# Reading a nanobody interface on formate dehydrogenase, one change at a time

The target is formate dehydrogenase from Gammaproteobacteria, an enzyme family that oxidizes formate to carbon dioxide; the chain used here may be only one domain of it. The binder is a nanobody, a single antibody domain that usually grips its target through three loops, CDR1, CDR2 and CDR3.

Target sequence: MSHRTQNLIKMINQIADHTPLKDGDEKAAEVVAAHIQKFWAQPMRADIKHYLETDGSELNVLAAKAVRLL

Starting binder: QVQLQESGGGLVQAGGSLTLSCAVSGLTARLNAYGWFRQAPGKEREFVAAIRLIKGSKYYTDSVKGRFTISRDNAKNTVFLQMNSLKPEDTAVYYCAAREAKLGGGGLGPSDYQYWGQGTQVTVSS

Modelled complex:
Amino acid sequence: MSHRTQNLIKMINQIADHTPLKDGDEKAAEVVAAHIQKFWAQPMRADIKHYLETDGSELNVLAAKAVRLL
Amino acid sequence: QVQLQESGGGLVQAGGSLTLSCAVSGLTARLNAYGWFRQAPGKEREFVAAIRLIKGSKYYTDSVKGRFTISRDNAKNTVFLQMNSLKPEDTAVYYCAAREAKLGGGGLGPSDYQYWGQGTQVTVSS
């Protein structure tokens, strides 16, 4: 696993950890996904999607839900 | 902010079976794995089994492969350890544990888990 992919995993888990869950997990996943679509370059989004497809094990549950929405 | 409570331990004869349960509550969305560990008197806590949550991959220490099965019920936030063909050397306090996703960490050892139950005693008589 590349150094860039490791950093992307760290970033999305941190985004997910700081996203409020008061409106439910699906709404929180939408918020995380919207952040990634707005602020991450296309190659970064492609890399994190590929990681979920091939492994995904270091994503937390909310982060994984968000990646599935990209 | 995750709480774990084990149940299902007890006294059983060699060759017997037990099912351990672990009720999980709190902020489970930050987790990425559950594990079972055990500790016999005078020994270090050792890894028994783990389940990674995203793909459902299961891992076992060699001495329990083919005899123990880890599983979970997503609807109830419950983790199970089915223990079959029990041996006296399986005697220990069994602990349920939960792991948060961490930077660069893919380990399943005791230091990789942040939340622990109080343990349940399993005693296997010969």

Residue numbers simply count along each chain as shown. Every structure and every outcome below is computed, and none has been tested in the lab.

The site combines helices with a connecting loop. Its greasy part includes the target's L59, V61, L62 and A64, while D17, E53, D55 and E58 add negative charge. In the starting model, CDR1 runs along the target's V61 and L62 through backbone hydrogen bonds, and the binder's R30 pairs with the target's D17. In CDR2, I54 and L53 cover the greasy patch, K55 reaches the backbone of the target's L52 and E53, and R52 forms a salt bridge with E58. In CDR3, R99 also pairs with E58, while A101 touches N60 and L103 touches K10.

Each candidate below is compared with the working design, which changes only when a candidate is predicted to improve on it.

## R52N + K55Y

R52N + K55Y in the binder is expected to lower affinity for the target. The working design stays as it was. In CDR2, R52 pairs with the target's E58 and touches S57, while K55's side chain hydrogen-bonds to the backbone of L52 and E53. Both replacements lack a positive charge, which probably suits this acidic stretch less well. The candidate's interface is not predicted clearly enough to read new contacts, and the two effects can't be separated.

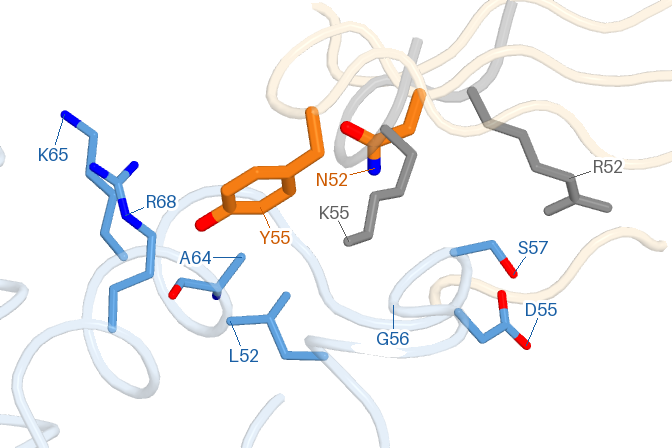
The changes R52N and K55Y near the target's L52, D55, G56, S57, A64, K65 and R68, with old side chains in gray, new ones in orange and target residues in blue. Throughout, dashed lines are the polar contacts of just the one model drawn; the discussion ignores those that don't recur across predictions.

## R52G

With R52G, the binder is predicted to hold the target more firmly, so glycine 52 is carried forward. This is a surprise on contacts alone: R52 gives up its salt bridge with the target's E58 and its packing against S57, and glycine puts nothing lasting in their place. One possible reason is that R99 in CDR3 also pairs with E58, leaving R52's charge partly redundant. The lost contacts themselves don't explain the gain.

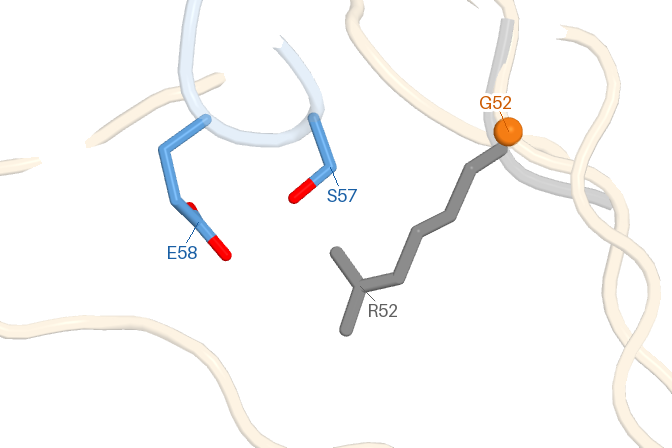
The change R52G beside the target's S57 and E58.

## K55T

K55T may render the binder far less potent at binding the target than the working design, by prediction, and it is set aside. Here the change stands alone, so the loss belongs to position 55. Lysine's side chain bonds to the backbone of the target's L52 and E53 and lies against D55. Threonine is polar but short and uncharged, so it probably can't replace that reach or charge. Its own contacts can't be read with confidence.

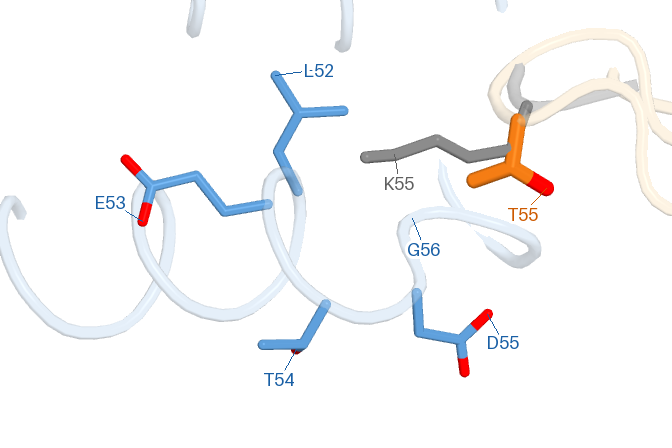
The change K55T near the target's L52, E53, T54, D55 and G56.

## K55L + A101L + G105S

Upon K55L + A101L + G105S, the complex with the target is predicted to form far less readily. The working design keeps K55, A101 and G105. Leucine at 55 is greasy and can't make lysine's side-chain hydrogen bonds to L52 and E53, a likely part of the problem. In CDR3, A101 touches the target's N60, while G105 has no steady contact. No trustworthy arrangement emerges for the new side chains, so the blame can't be divided among them.

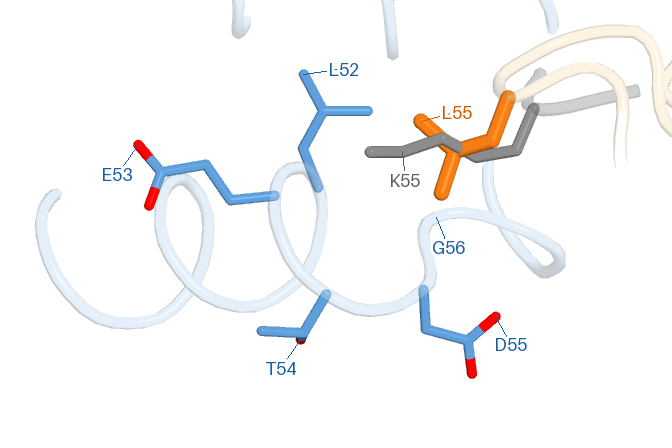
The change K55L near the target's L52, E53, T54, D55 and G56.

## I54T + A101Y

I54T + A101Y is predicted to make the binder far less sticky toward the target, and neither change is kept. In the working design, CDR2's I54 packs against the target's G56, L59, V61 and A64, and its backbone hydrogen-bonds to R68. Threonine is smaller and more polar, so it probably suits that greasy surface less well. A101 makes a small contact with N60, but what tyrosine does there is unclear, as is its share of the loss.

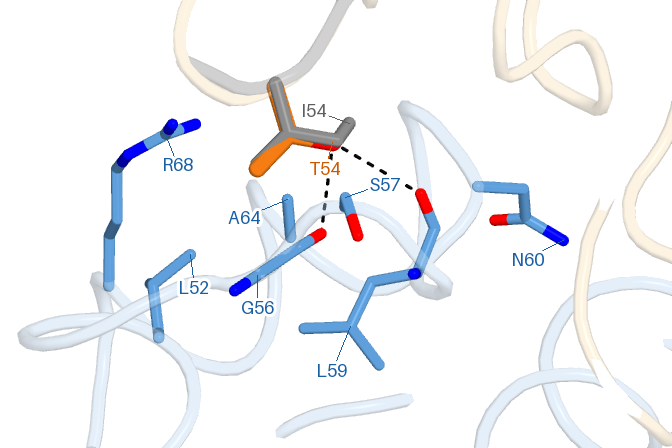
The change I54T near the target's L52, G56, S57, L59, N60, A64 and R68.

## A29S + A101P

With A29S + A101P in place, the binder is predicted to outperform the working design by a wide margin. Both changes are carried forward. In CDR1, S29 keeps the backbone hydrogen bonds to the target's V61 and L62 but loses alanine's contact with L21. In CDR3, P101 touches N13 and E58 as well as N60. Nearby, K102's backbone gains a hydrogen bond to E58, and L103 now packs there too. The wider CDR3 contact probably helps, though the pair was never split to show which change matters more.

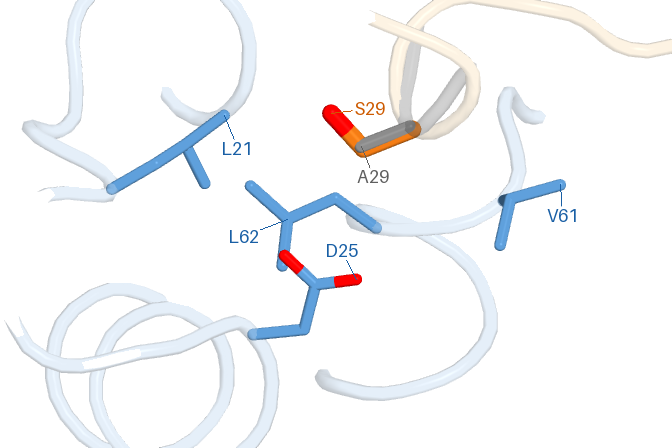
The change A29S near the target's L21, D25, V61 and L62.

## I54V + K55T + E100R

I54V + K55T + E100R in the binder is expected to lower affinity for the target, so the working design is unchanged. V54 keeps contact with the target's G56 and A64 but loses L59, V61 and the backbone bond to R68. T55 gives up lysine's bonds to L52 and E53 and touches the target's S57 instead. R100 gains a salt bridge with D17, but R30 loses its own with the same residue. The new charge pair probably replaces an old one more than it adds to it.

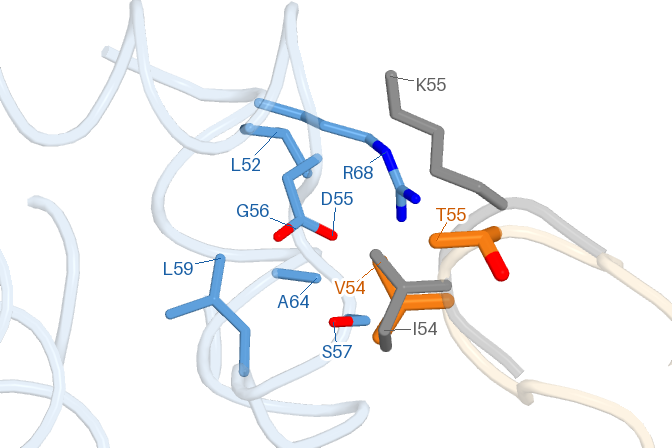
The changes I54V and K55T near the target's L52, D55, G56, S57, L59, A64 and R68.

## K55T, on the newer design

With K55T, the binder is predicted to hold the target far less firmly, and lysine stays. This is the same single change as before, now made alongside G52, S29 and P101. K55 still bonds to the backbone of the target's L52 and E53, and it now packs against L52. Threonine's shorter, uncharged side chain again seems a poor substitute, although its position in the complex is uncertain.

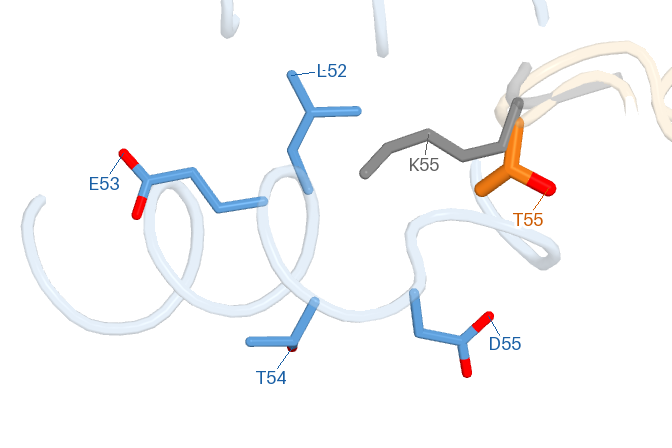
The change K55T, laid onto the earlier design's pose, near the target's L52, E53, T54 and D55.

## R99Y

R99Y may render the binder far less potent at binding the target than the working design, according to the prediction. Arginine is retained. R99 sits in CDR3 and forms a salt bridge with the target's E58. Tyrosine brings an aromatic ring but no positive charge, so losing that pairing is the likeliest reason. The model gives no dependable view of what the ring touches instead.

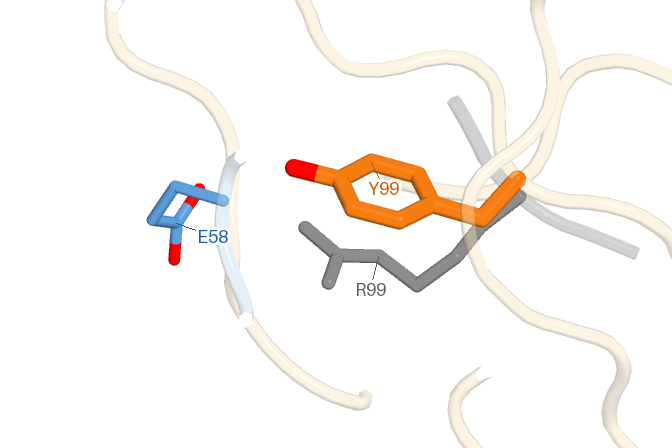
The change R99Y beside the target's E58.

## L53V

Upon L53V, the complex with the target is predicted to form far less readily, and L53 remains. The change is small, and both side chains pack against the target's V61. The visible difference is next door: I54 loses its contact with V61 and its backbone hydrogen bond to R68. Valine's smaller size may leave this part of CDR2 less well supported.

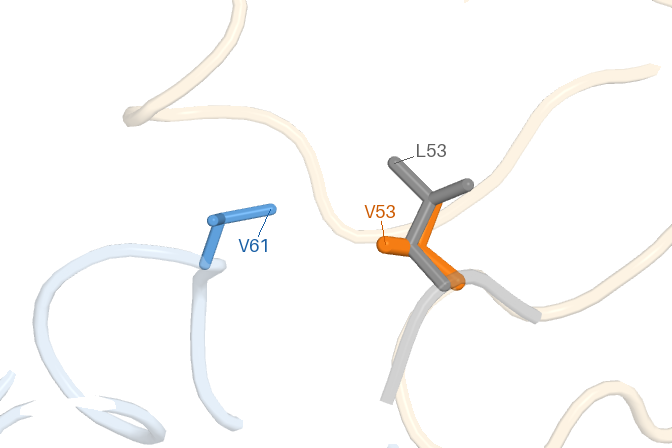
The change L53V beside the target's V61.

## I54V + G105S

I54V + G105S is predicted to leave the binder about as sticky toward the target as before, so neither change is carried forward. V54 loses contact with the target's V61 but still packs against G56, L59 and A64, and its backbone keeps the hydrogen bond to R68. Valine is slightly smaller but still greasy, which probably explains the tolerance. Position 105 has no steady target contact with either glycine or serine.

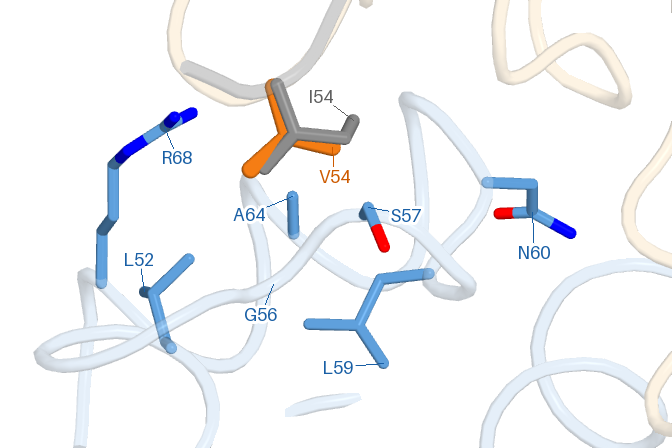
The change I54V near the target's L52, G56, S57, L59, N60, A64 and R68.

## L27F + S29A + L31I

With L27F + S29A + L31I in place, the binder is predicted to underperform the working design by a wide margin. All three CDR1 positions stay as they were. The contacts hardly hint at this: residue 27 only grazes the target's L21 either way, A29 regains contact with L21, and the backbone bonds from 29 and 31 to V61 and L62 survive. The listed contacts don't explain the loss, and no single change can be blamed.

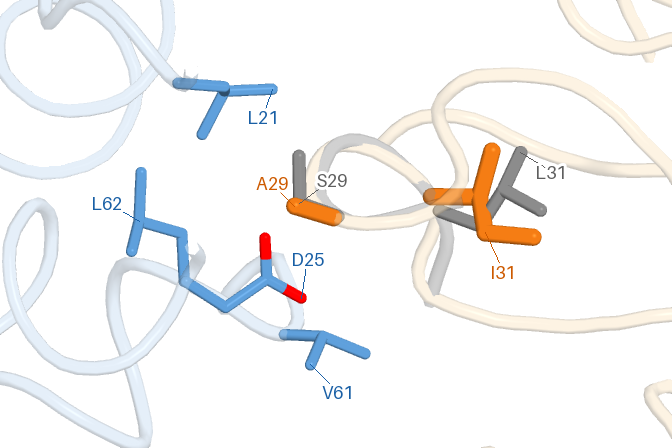
The changes S29A and L31I near the target's L21, D25, V61 and L62.

## N32E + K55E

N32E + K55E in the binder is expected to lower affinity for the target greatly, and both are rejected. N32's side chain hydrogen-bonds to the backbone of the target's S57, while K55's does the same with L52 and E53. Glutamate reverses the charge at 55, close to the target's E53 and D55, so repulsion is a likely contributor. The effect of E32 can't be isolated, and neither glutamate settles into a reliable position.

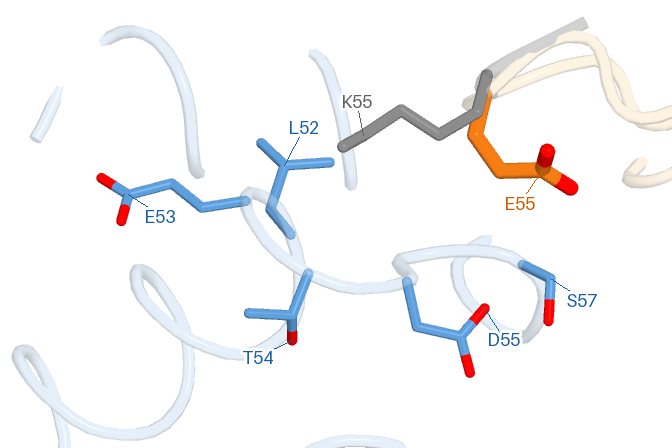
The change K55E, laid onto the earlier design's pose, near the target's L52, E53, T54, D55 and S57.

## N32S + L53H + R99K

With N32S + L53H + R99K, the binder is predicted to hold the target far less firmly. The working design keeps its asparagine, leucine and arginine. These residues bond to the backbone of the target's S57, pack against V61 and pair with E58, respectively. Histidine is more polar than leucine, probably a poorer match for V61. Lysine keeps the positive charge at 99, so charge loss can't explain that part, and the three effects remain tangled.

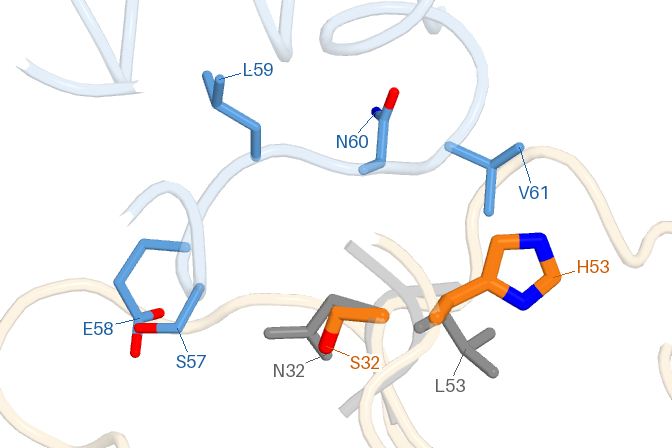
The changes N32S and L53H near the target's S57, E58, L59, N60 and V61.

## L27F + S29N + P101N

L27F + S29N + P101N may render the binder far less potent at binding the target than the working design, again by prediction. None is adopted. The candidate puts at risk S29's backbone bonds to the target's V61 and L62, and P101's packing against N13, E58 and N60. Asparagine is more polar than proline and may pack less well there. The new contacts are too uncertain to tell which change does the damage.

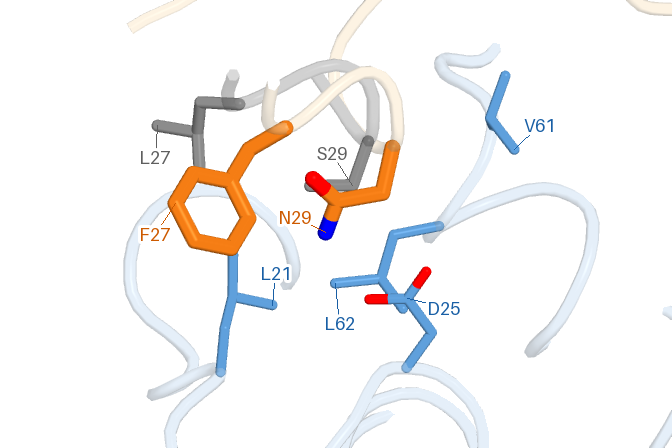
The changes L27F and S29N near the target's L21, D25, V61 and L62.

## K102R

Upon K102R, the complex with the target is predicted to form about as readily as before, and the working design keeps lysine. The contact at this CDR3 position is a hydrogen bond from the binder's backbone to the target's E58, and it is present with either residue. Lysine and arginine are also both long and positively charged, so the swap probably alters little that matters.

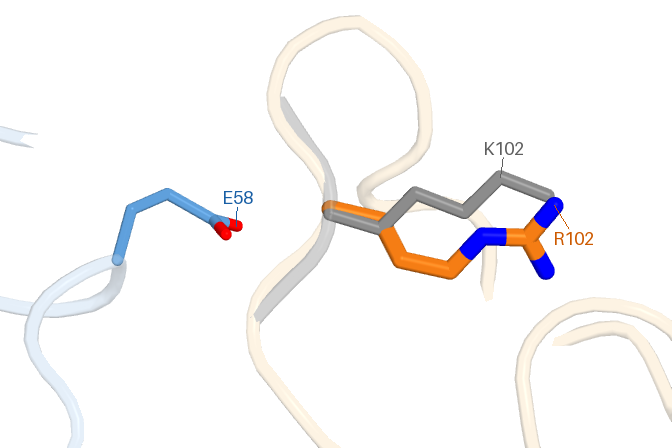
The change K102R beside the target's E58.

## S57K + E100R + S111E

S57K + E100R + S111E is predicted to make the binder stickier toward the target, and all three changes are carried forward. R100 forms a salt bridge with the target's D17, where E100 had no steady contact. R30 stays close by, packing on D17 and bonding to its backbone. Swapping a negative charge for a positive one beside an acidic residue is a plausible reason for the gain. The binder's K57 and E111 show no steady target contact, but their influence wasn't tested separately.

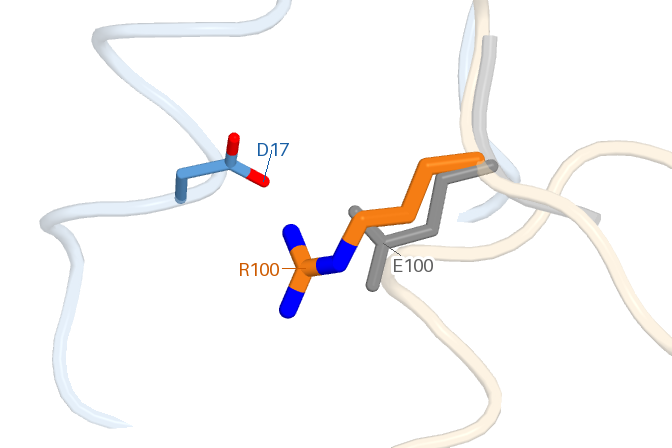
The change E100R beside the target's D17.

## The final design

The last working design is also the best overall, predicted to bind far better than the starting binder. It carries R52G, A29S, A101P, S57K, E100R and S111E.

Final binder: QVQLQESGGGLVQAGGSLTLSCAVSGLTSRLNAYGWFRQAPGKEREFVAAIGLIKGKKYYTDSVKGRFTISRDNAKNTVFLQMNSLKPEDTAVYYCAARRPKLGGGGLGPEDYQYWGQGTQVTVSS

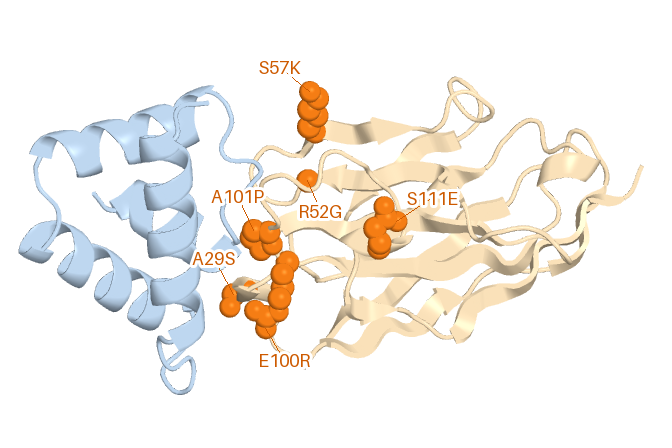
The whole final complex, with the target in pale blue, the binder in pale orange and the side chains that differ from the start as orange spheres.

## What this target wants from a binder

The predictions favor a binder that matches grease with grease and answers the target's acids with positive charge.

In CDR2, position 55 wants lysine, whose side chain reaches the backbone of the target's L52 and E53. Threonine fails there twice on its own, and tyrosine, leucine and glutamate appear only in losing combinations. Position 53 favors leucine against V61; even valine is predicted to cost a lot. Position 54 wants a greasy side chain: isoleucine works, and valine is tolerated when K55 is kept. At position 52, glycine is favored over arginine, a reminder that an extra salt bridge doesn't always help.

In CDR3, R99 should keep its pairing with E58. Tyrosine is a poor swap, while lysine remains unresolved. Proline at 101 and arginine at 100 look promising, but each arrived with other changes. Position 102 accepts lysine or arginine.

In CDR1, the backbone bonds to V61 and L62 are worth preserving, though keeping them isn't enough by itself. Serine at 29 and asparagine at 32 belong to the best design, but their separate value is untested. The clearest things to avoid are losing the positive charge at 55 or 99 and trimming the leucine at 53.